Reshaping a nanobody against a bacterial LuxR-type domain

A phenylalanine on a loop near the C-terminus marked this site on the target, a bacterial protein containing a LuxR-type helix-turn-helix domain. The binder was a nanobody of 118 residues. All structures and effects on binding described here came from computer prediction rather than laboratory measurement.

Target sequence: MSQRMLMTIDDLDKTLIDFVIQEKTNTEMAEKTGYSVGYVKRRLAYLFRLFGVKSKVGLVREIYKFNSY

Starting nanobody: QVQLQESGGGLVQAGGSLRLSCAASGTDSTIYLMGWYRQAPGKEREFVATITYGGSTKYADSVKGRFTISRDNAKNTVYLQMNSLKPEDTAVYYCAVKDSRSPGSSYWGQGTQVTVSS

Co-folded model of the target and the binder:
Amino acid sequence: MSQRMLMTIDDLDKTLIDFVIQEKTNTEMAEKTGYSVGYVKRRLAYLFRLFGVKSKVGLVREIYKFNSY
Amino acid sequence: QVQLQESGGGLVQAGGSLRLSCAASGTDSTIYLMGWYRQAPGKEREFVATITYGGSTKYADSVKGRFTISRDNAKNTVYLQMNSLKPEDTAVYYCAVKDSRSPGSSYWGQGTQVTVSS
């Protein structure tokens, strides 16, 4: 079993995904969540790795992309 | 693995309403996007609506103002309230979800038939 199968999106991560969709800045995200800008940036980097993307634009595209059935 | 069960489809007259439900099971809290697609005979499957875990929604232009997507995170269930139905809305409606596990796996339901008579 790989360690990646145990990684999950927590409540903060799900909130950050919504903020990225809303085009909020990292500073705005920190203000709304009560976390530091640095912590927000580290969680976003985690999300980028999880979804295999390099940017917020890539994250939004991947979030809404459904695989063929 | 994620299993999806749609319900709420049926036959309705134009101008009527239906509410579709789709319950997701077989997973924890990693579902970050839930949505509805539809496919009419002879056409490609098309986007209807999506909702994120935090409640951000997107709609196809053809259903804006008539359809409302919502979700109950405690039940891992997504709903589609369909008002002011038109014959053009006739299709098989498919529930779809996105899971965070590598690489953001997609899951689809079996579909539920919605038929809108004139």

Residues were numbered sequentially along each chain, without an antibody numbering scheme. At the start, binder CDR1 lay against target Ile9 and Phe51, CDR2 met target Asp18, and CDR1, CDR3 and framework residues gathered around target Phe66. Each mutant carried one swap in the working design, the best binder up to that point.

1. The L33S mutant was predicted to bind worse than the starting design. Leu33 in CDR1 had rested against target Tyr64 and Phe66, and with serine no reliable pose emerged. A small polar side chain probably could not cover these rings.

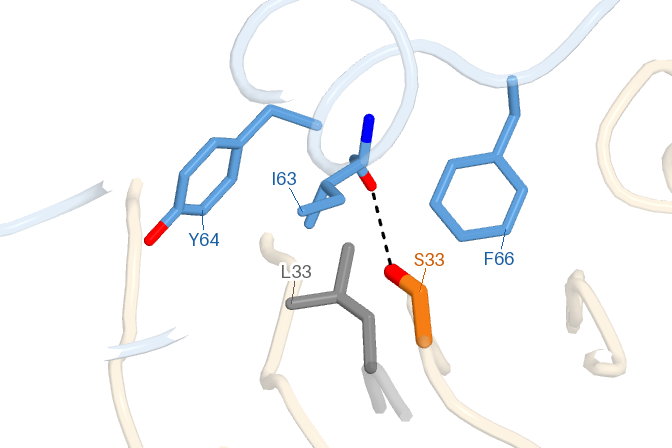
L33S beside target Ile63, Tyr64 and Phe66, with the old side chain gray, the new one orange and target residues blue. Each close-up shows one of several predicted models, with close polar atoms joined by dashes; the text goes by what most predictions agree on, which may be fewer bonds.

2. S100G shifted predicted binding favorably and was carried forward. Ser100 in CDR3 had leaned on target Ile9, which glycine only grazed. Binder Pro103 now reached target Leu50 and Phe51, although framework contacts with target Tyr69 disappeared. Removing the side chain may have let the loop settle against this hydrophobic patch.

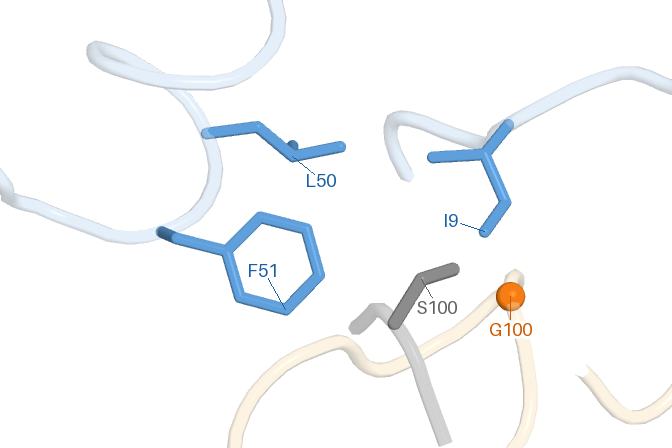
S100G with target Ile9, Leu50 and Phe51.

3. Predicted affinity after G100I stood below that of the working design. Isoleucine engaged target Ile9 and Phe51 more fully than glycine had, but binder Tyr32 lost both, while gaining a hydrogen bond to target Asp18. The new side chain apparently competed for surface that was already covered.

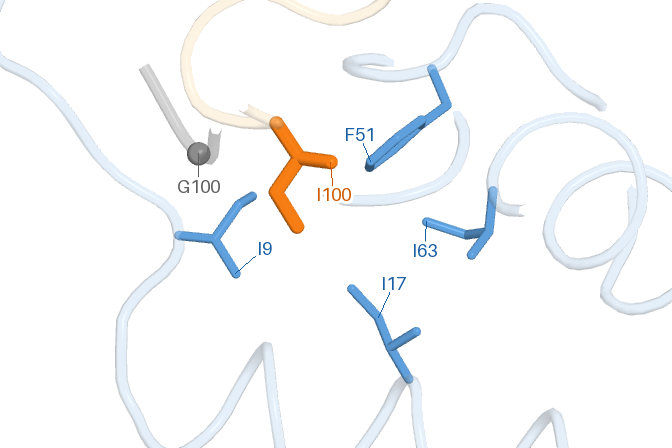
G100I with target Ile9, Ile17, Phe51 and Ile63.

4. With S56T, binding was expected to increase, and the swap was kept. Ser56 in CDR2 had only brushed target Asp18 and Gln22, whereas threonine hydrogen-bonded to Asp18. Its branched side chain may have held the hydroxyl in a better orientation. Binder Lys98 also gained a bond to the backbone of target Ile63.

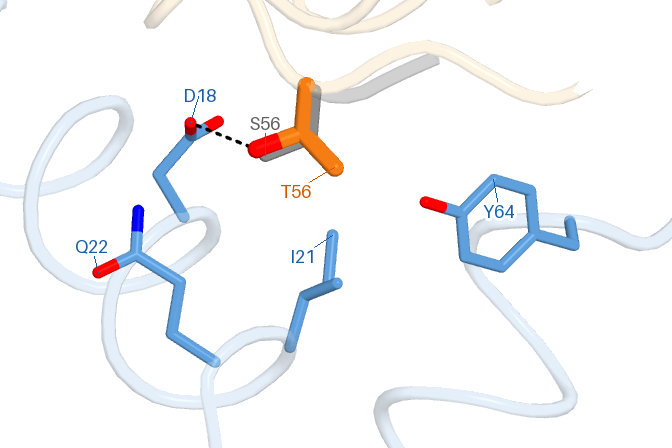
S56T with target Asp18, Ile21, Gln22 and Tyr64.

5. For K98L, the computed outlook was strongly negative. Lys98 in CDR3 had lain along target Phe66 and hydrogen-bonded to the backbone of target Glu62, Ile63 and Lys65. Leucine has no amine to offer those carbonyls, which probably explained why the mutant could not be placed with confidence.

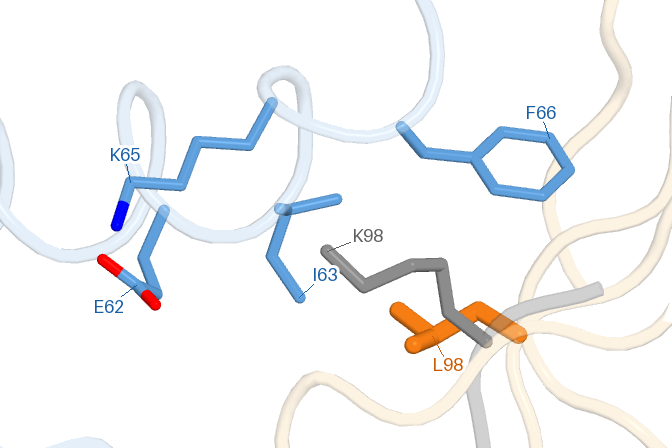
K98L with target Glu62, Ile63, Lys65 and Phe66.

6. The G54L mutant was modelled as a stronger binder and became the working design. Gly54 in CDR2 had made little contact with target Asp18. Leucine spread across target Thr15, Asp18 and Phe19, while its backbone hydrogen-bonded to Asp18. It seemed to cover a nonpolar stretch of helix that glycine had left bare.

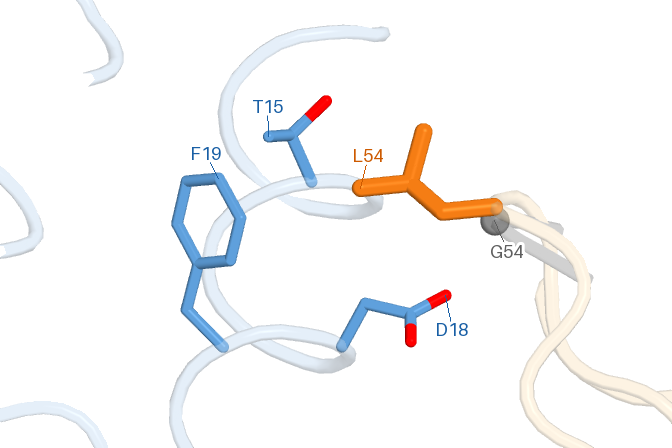
G54L with target Thr15, Asp18 and Phe19.

7. Y53D was computed to bind worse than the working design. Tyr53 in CDR2 had covered target Asp11 and Lys14, with a backbone bond to Asp18. Aspartate formed a salt bridge with Lys14 but gave up the other contacts, and binder Leu54 slipped off target Phe19. An exposed charge pair, close to the target's own aspartates, was probably a poor trade for the ring.

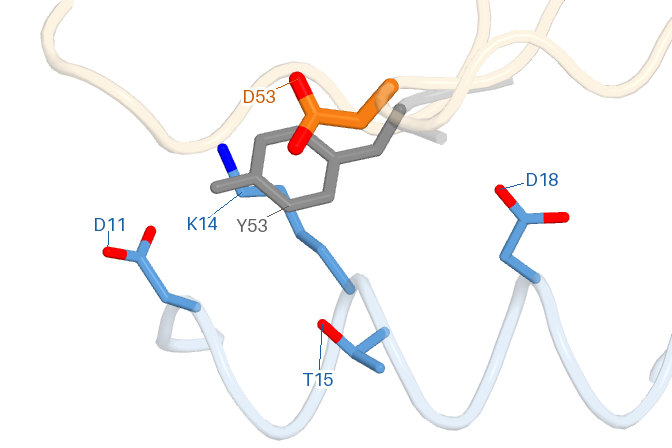
Y53D with target Asp11, Lys14, Thr15 and Asp18.

8. Y53F left predicted binding about where it was, so Tyr53 stayed. Phenylalanine retained the contacts with target Asp11 and Lys14, though not the backbone bond to Asp18. Taken with the aspartate mutant, this suggested that the ring mattered more than its hydroxyl.

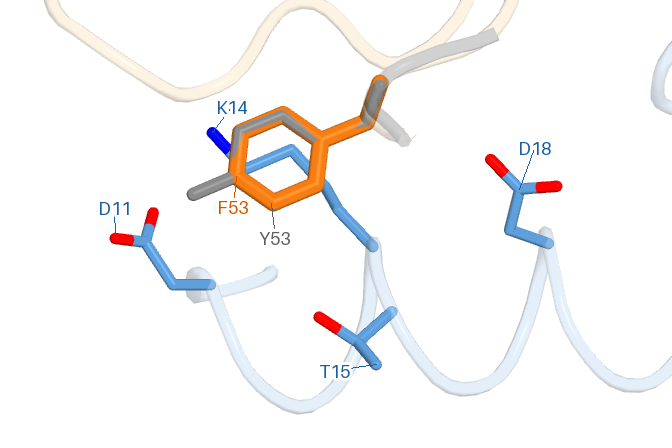
Y53F with target Asp11, Lys14, Thr15 and Asp18.

9. After L54Y, modelled affinity fell far below that of the working design. Tyrosine kept the backbone bond to target Asp18, reached Lys14 and hydrogen-bonded to Thr15, but lost leucine's contact with Phe19. The long, flat ring may have fitted this spot poorly, although the contacts did not explain so large a drop.

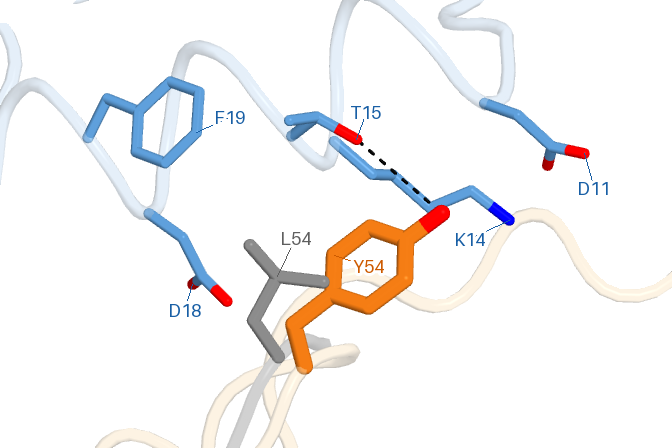
L54Y with target Asp11, Lys14, Thr15, Asp18 and Phe19.

10. With P103W, binding was expected to decrease. Pro103 in CDR3 had nestled against target Leu50 and Phe51, while tryptophan kept only Phe51. The larger residue may have fitted less closely, and it also removed proline's restraint on the loop.

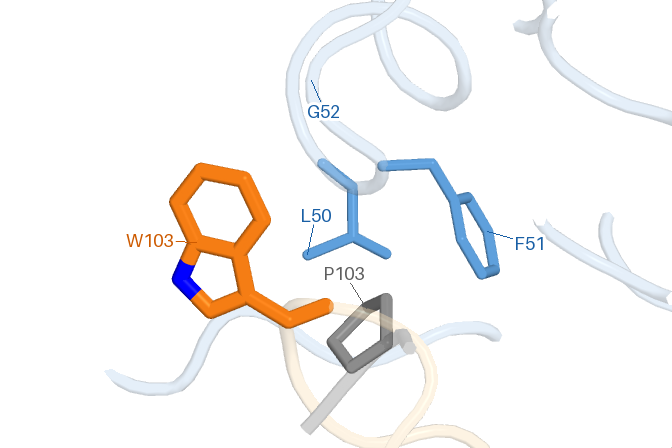
P103W with target Leu50, Phe51 and Gly52.

11. The predicted outlook for Y32K was sharply unfavorable. Tyr32 in CDR1 had sat among target Ile9, Lys14, Ile17, Phe51 and Ile63, and the lysine mutant yielded no dependable pose. A positive charge was presumably ill suited to a largely hydrophobic pocket bordered by another lysine.

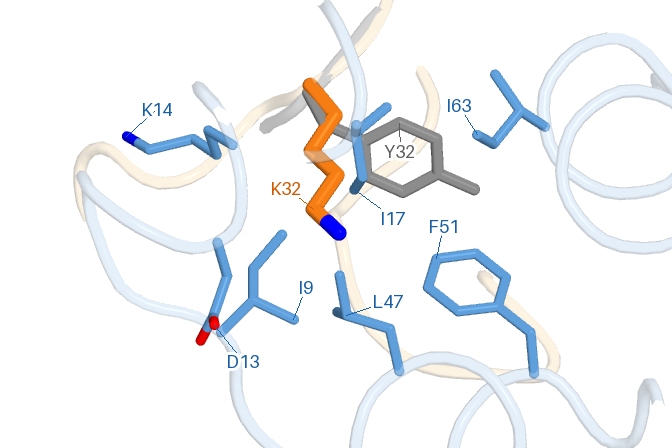
Y32K, laid onto the earlier design's pose, with target Ile9, Asp13, Lys14, Ile17, Leu47, Phe51 and Ile63.

12. The G104D mutant was predicted to be a much weaker binder. The backbone of Gly104 in CDR3 had hydrogen-bonded to target Asn67, which aspartate scarcely reached. Binder Ser29 also lost its bond to target Lys14. The new carboxylate found no partner and may have been repelled by nearby target Glu62.

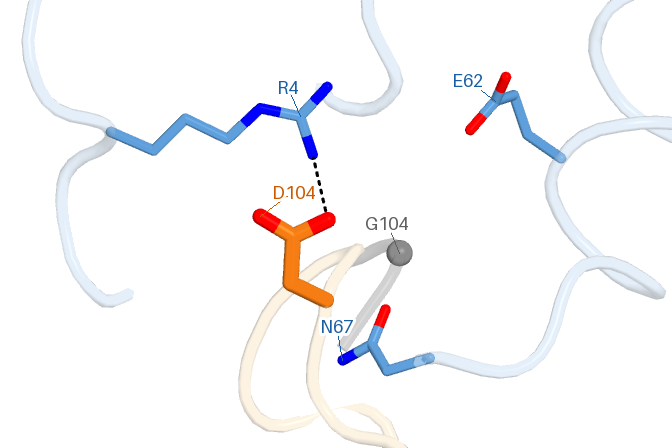
G104D with target Arg4, Glu62 and Asn67.

13. P103F was judged by prediction to bind worse. Phenylalanine preserved proline's contacts with target Leu50 and Phe51 and added Met7, while binder Thr50 lost touch with target Phe66. Since both aromatic replacements fared worse, proline's compact shape or rigidity probably counted for more than extra surface.

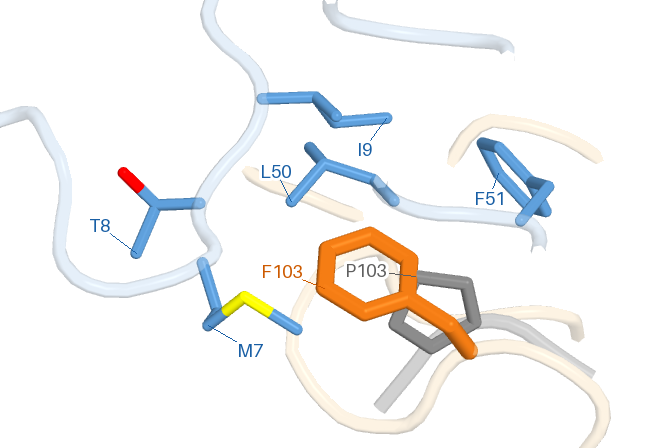
P103F with target Met7, Thr8, Ile9, Leu50 and Phe51.

14. S105Y shifted computed binding unfavorably. Ser105 in CDR3 had just skimmed target Asn67, and tyrosine found no lasting contact, although binder Gly100 gained a backbone bond to target Ile9. The contacts offered no clear reason for the decline.

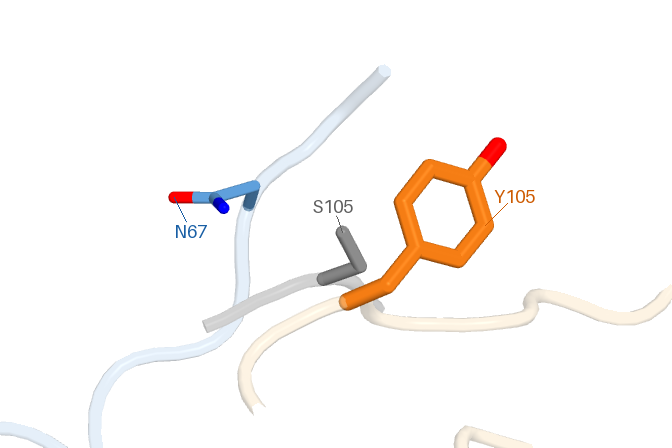
S105Y with target Asn67.

15. Predicted affinity after T52V stood below that of the working design. Thr52 in CDR2 had hydrogen-bonded to target Asp18. Valine, similar in shape but without a hydroxyl, touched target Asp18 and Ile21, and the backbone of binder Gly55 picked up a bond to Asp18. These gains apparently did not replace the hydroxyl.

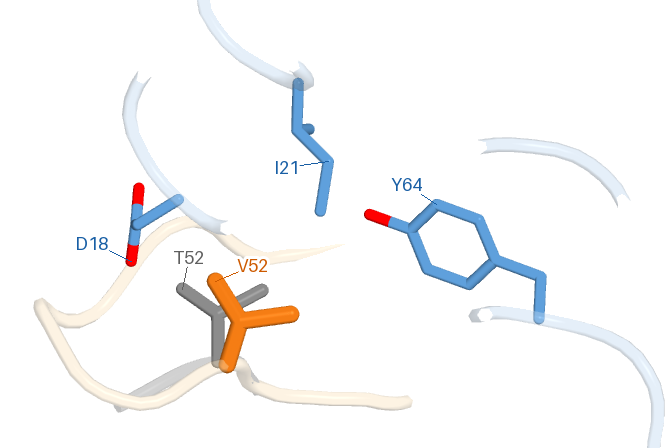
T52V with target Asp18, Ile21 and Tyr64.

16. With L54S, binding was expected to weaken. Serine added a side-chain hydrogen bond to target Asp18 but surrendered leucine's contacts with Thr15 and Phe19. Glycine, tyrosine and serine had all missed Phe19, suggesting that a mid-sized nonpolar side chain suited this position.

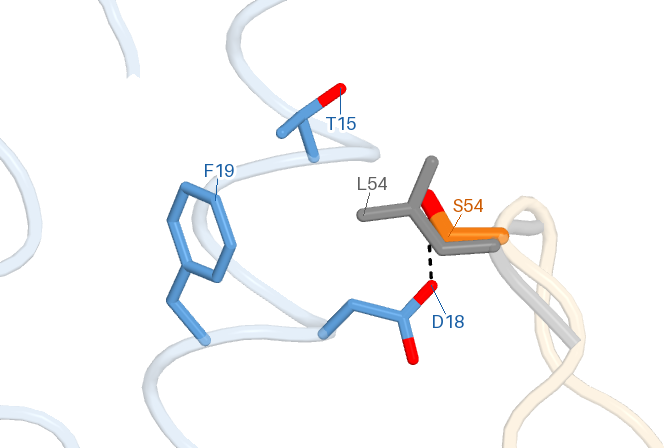
L54S with target Thr15, Asp18 and Phe19.

17. For G104T, the computed outlook was positive, and the swap was kept. Threonine exchanged glycine's backbone bond to target Asn67 for contact with target Leu50 and Phe51. Binder Gly100 gained a backbone bond to target Ile9 and binder Pro103 reached target Thr8, while binder Tyr32 let go of Phe51. Unlike aspartate, threonine was uncharged and offered a methyl group, which probably suited the hydrophobic patch.

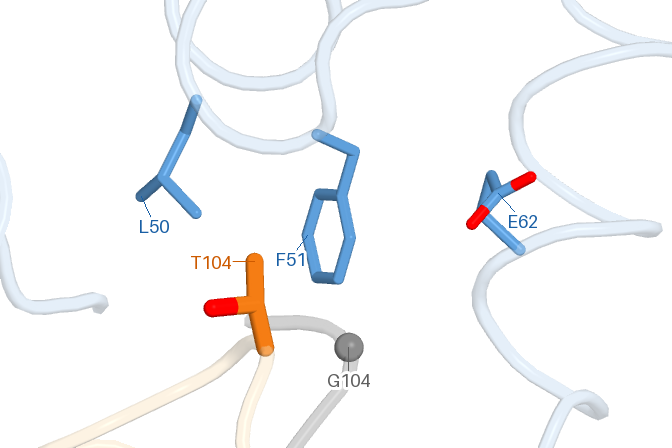
G104T with target Leu50, Phe51 and Glu62.

The best design overall carried G54L/S56T/S100G/G104T. It was predicted to bind far better than the starting nanobody, with a confidently modelled interface.

Final nanobody: QVQLQESGGGLVQAGGSLRLSCAASGTDSTIYLMGWYRQAPGKEREFVATITYLGTTKYADSVKGRFTISRDNAKNTVYLQMNSLKPEDTAVYYCAVKDGRSPTSSYWGQGTQVTVSS

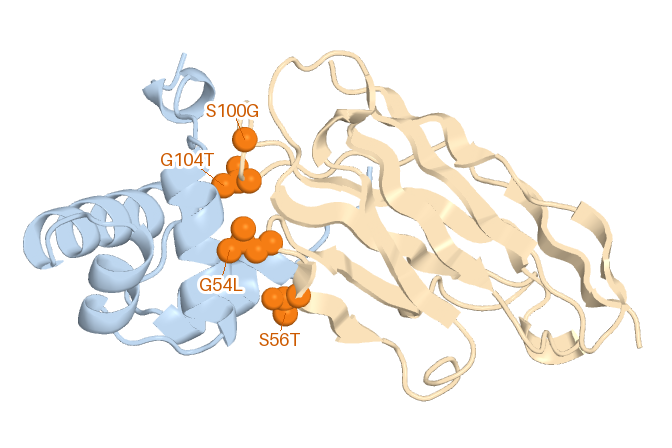
The final complex, with the target pale blue, the binder pale orange and the side chains that differ from the start as orange spheres.

On the target's hydrophobic surface, the predictions favored an aromatic residue at binder position 32, among target Ile9, Ile17 and Ile63, and leucine at binder position 33, against target Tyr64 and Phe66. Binder Lys98 supplied an amine to the target backbone, while binder Tyr37, Ala96, Ser106 and Trp108, all untested, completed the enclosure of Phe66.

Around target Asp18, the predictions favored threonine hydroxyls at binder positions 52 and 56, a ring at 53 over target Lys14, and leucine at 54 reaching target Phe19. In CDR3 they favored compact residues: glycine at 100 beside target Ile9, with proline at 103 and threonine at 104 against target Leu50 and Phe51.

They disfavored new charges at binder positions 32, 53 and 104, aromatic bulk at 54, 103 and 105, a large side chain at 100, and the loss of the polar groups at 52 and 98. A new hydrogen bond or salt bridge was not enough where it replaced a well-fitted ring or leucine.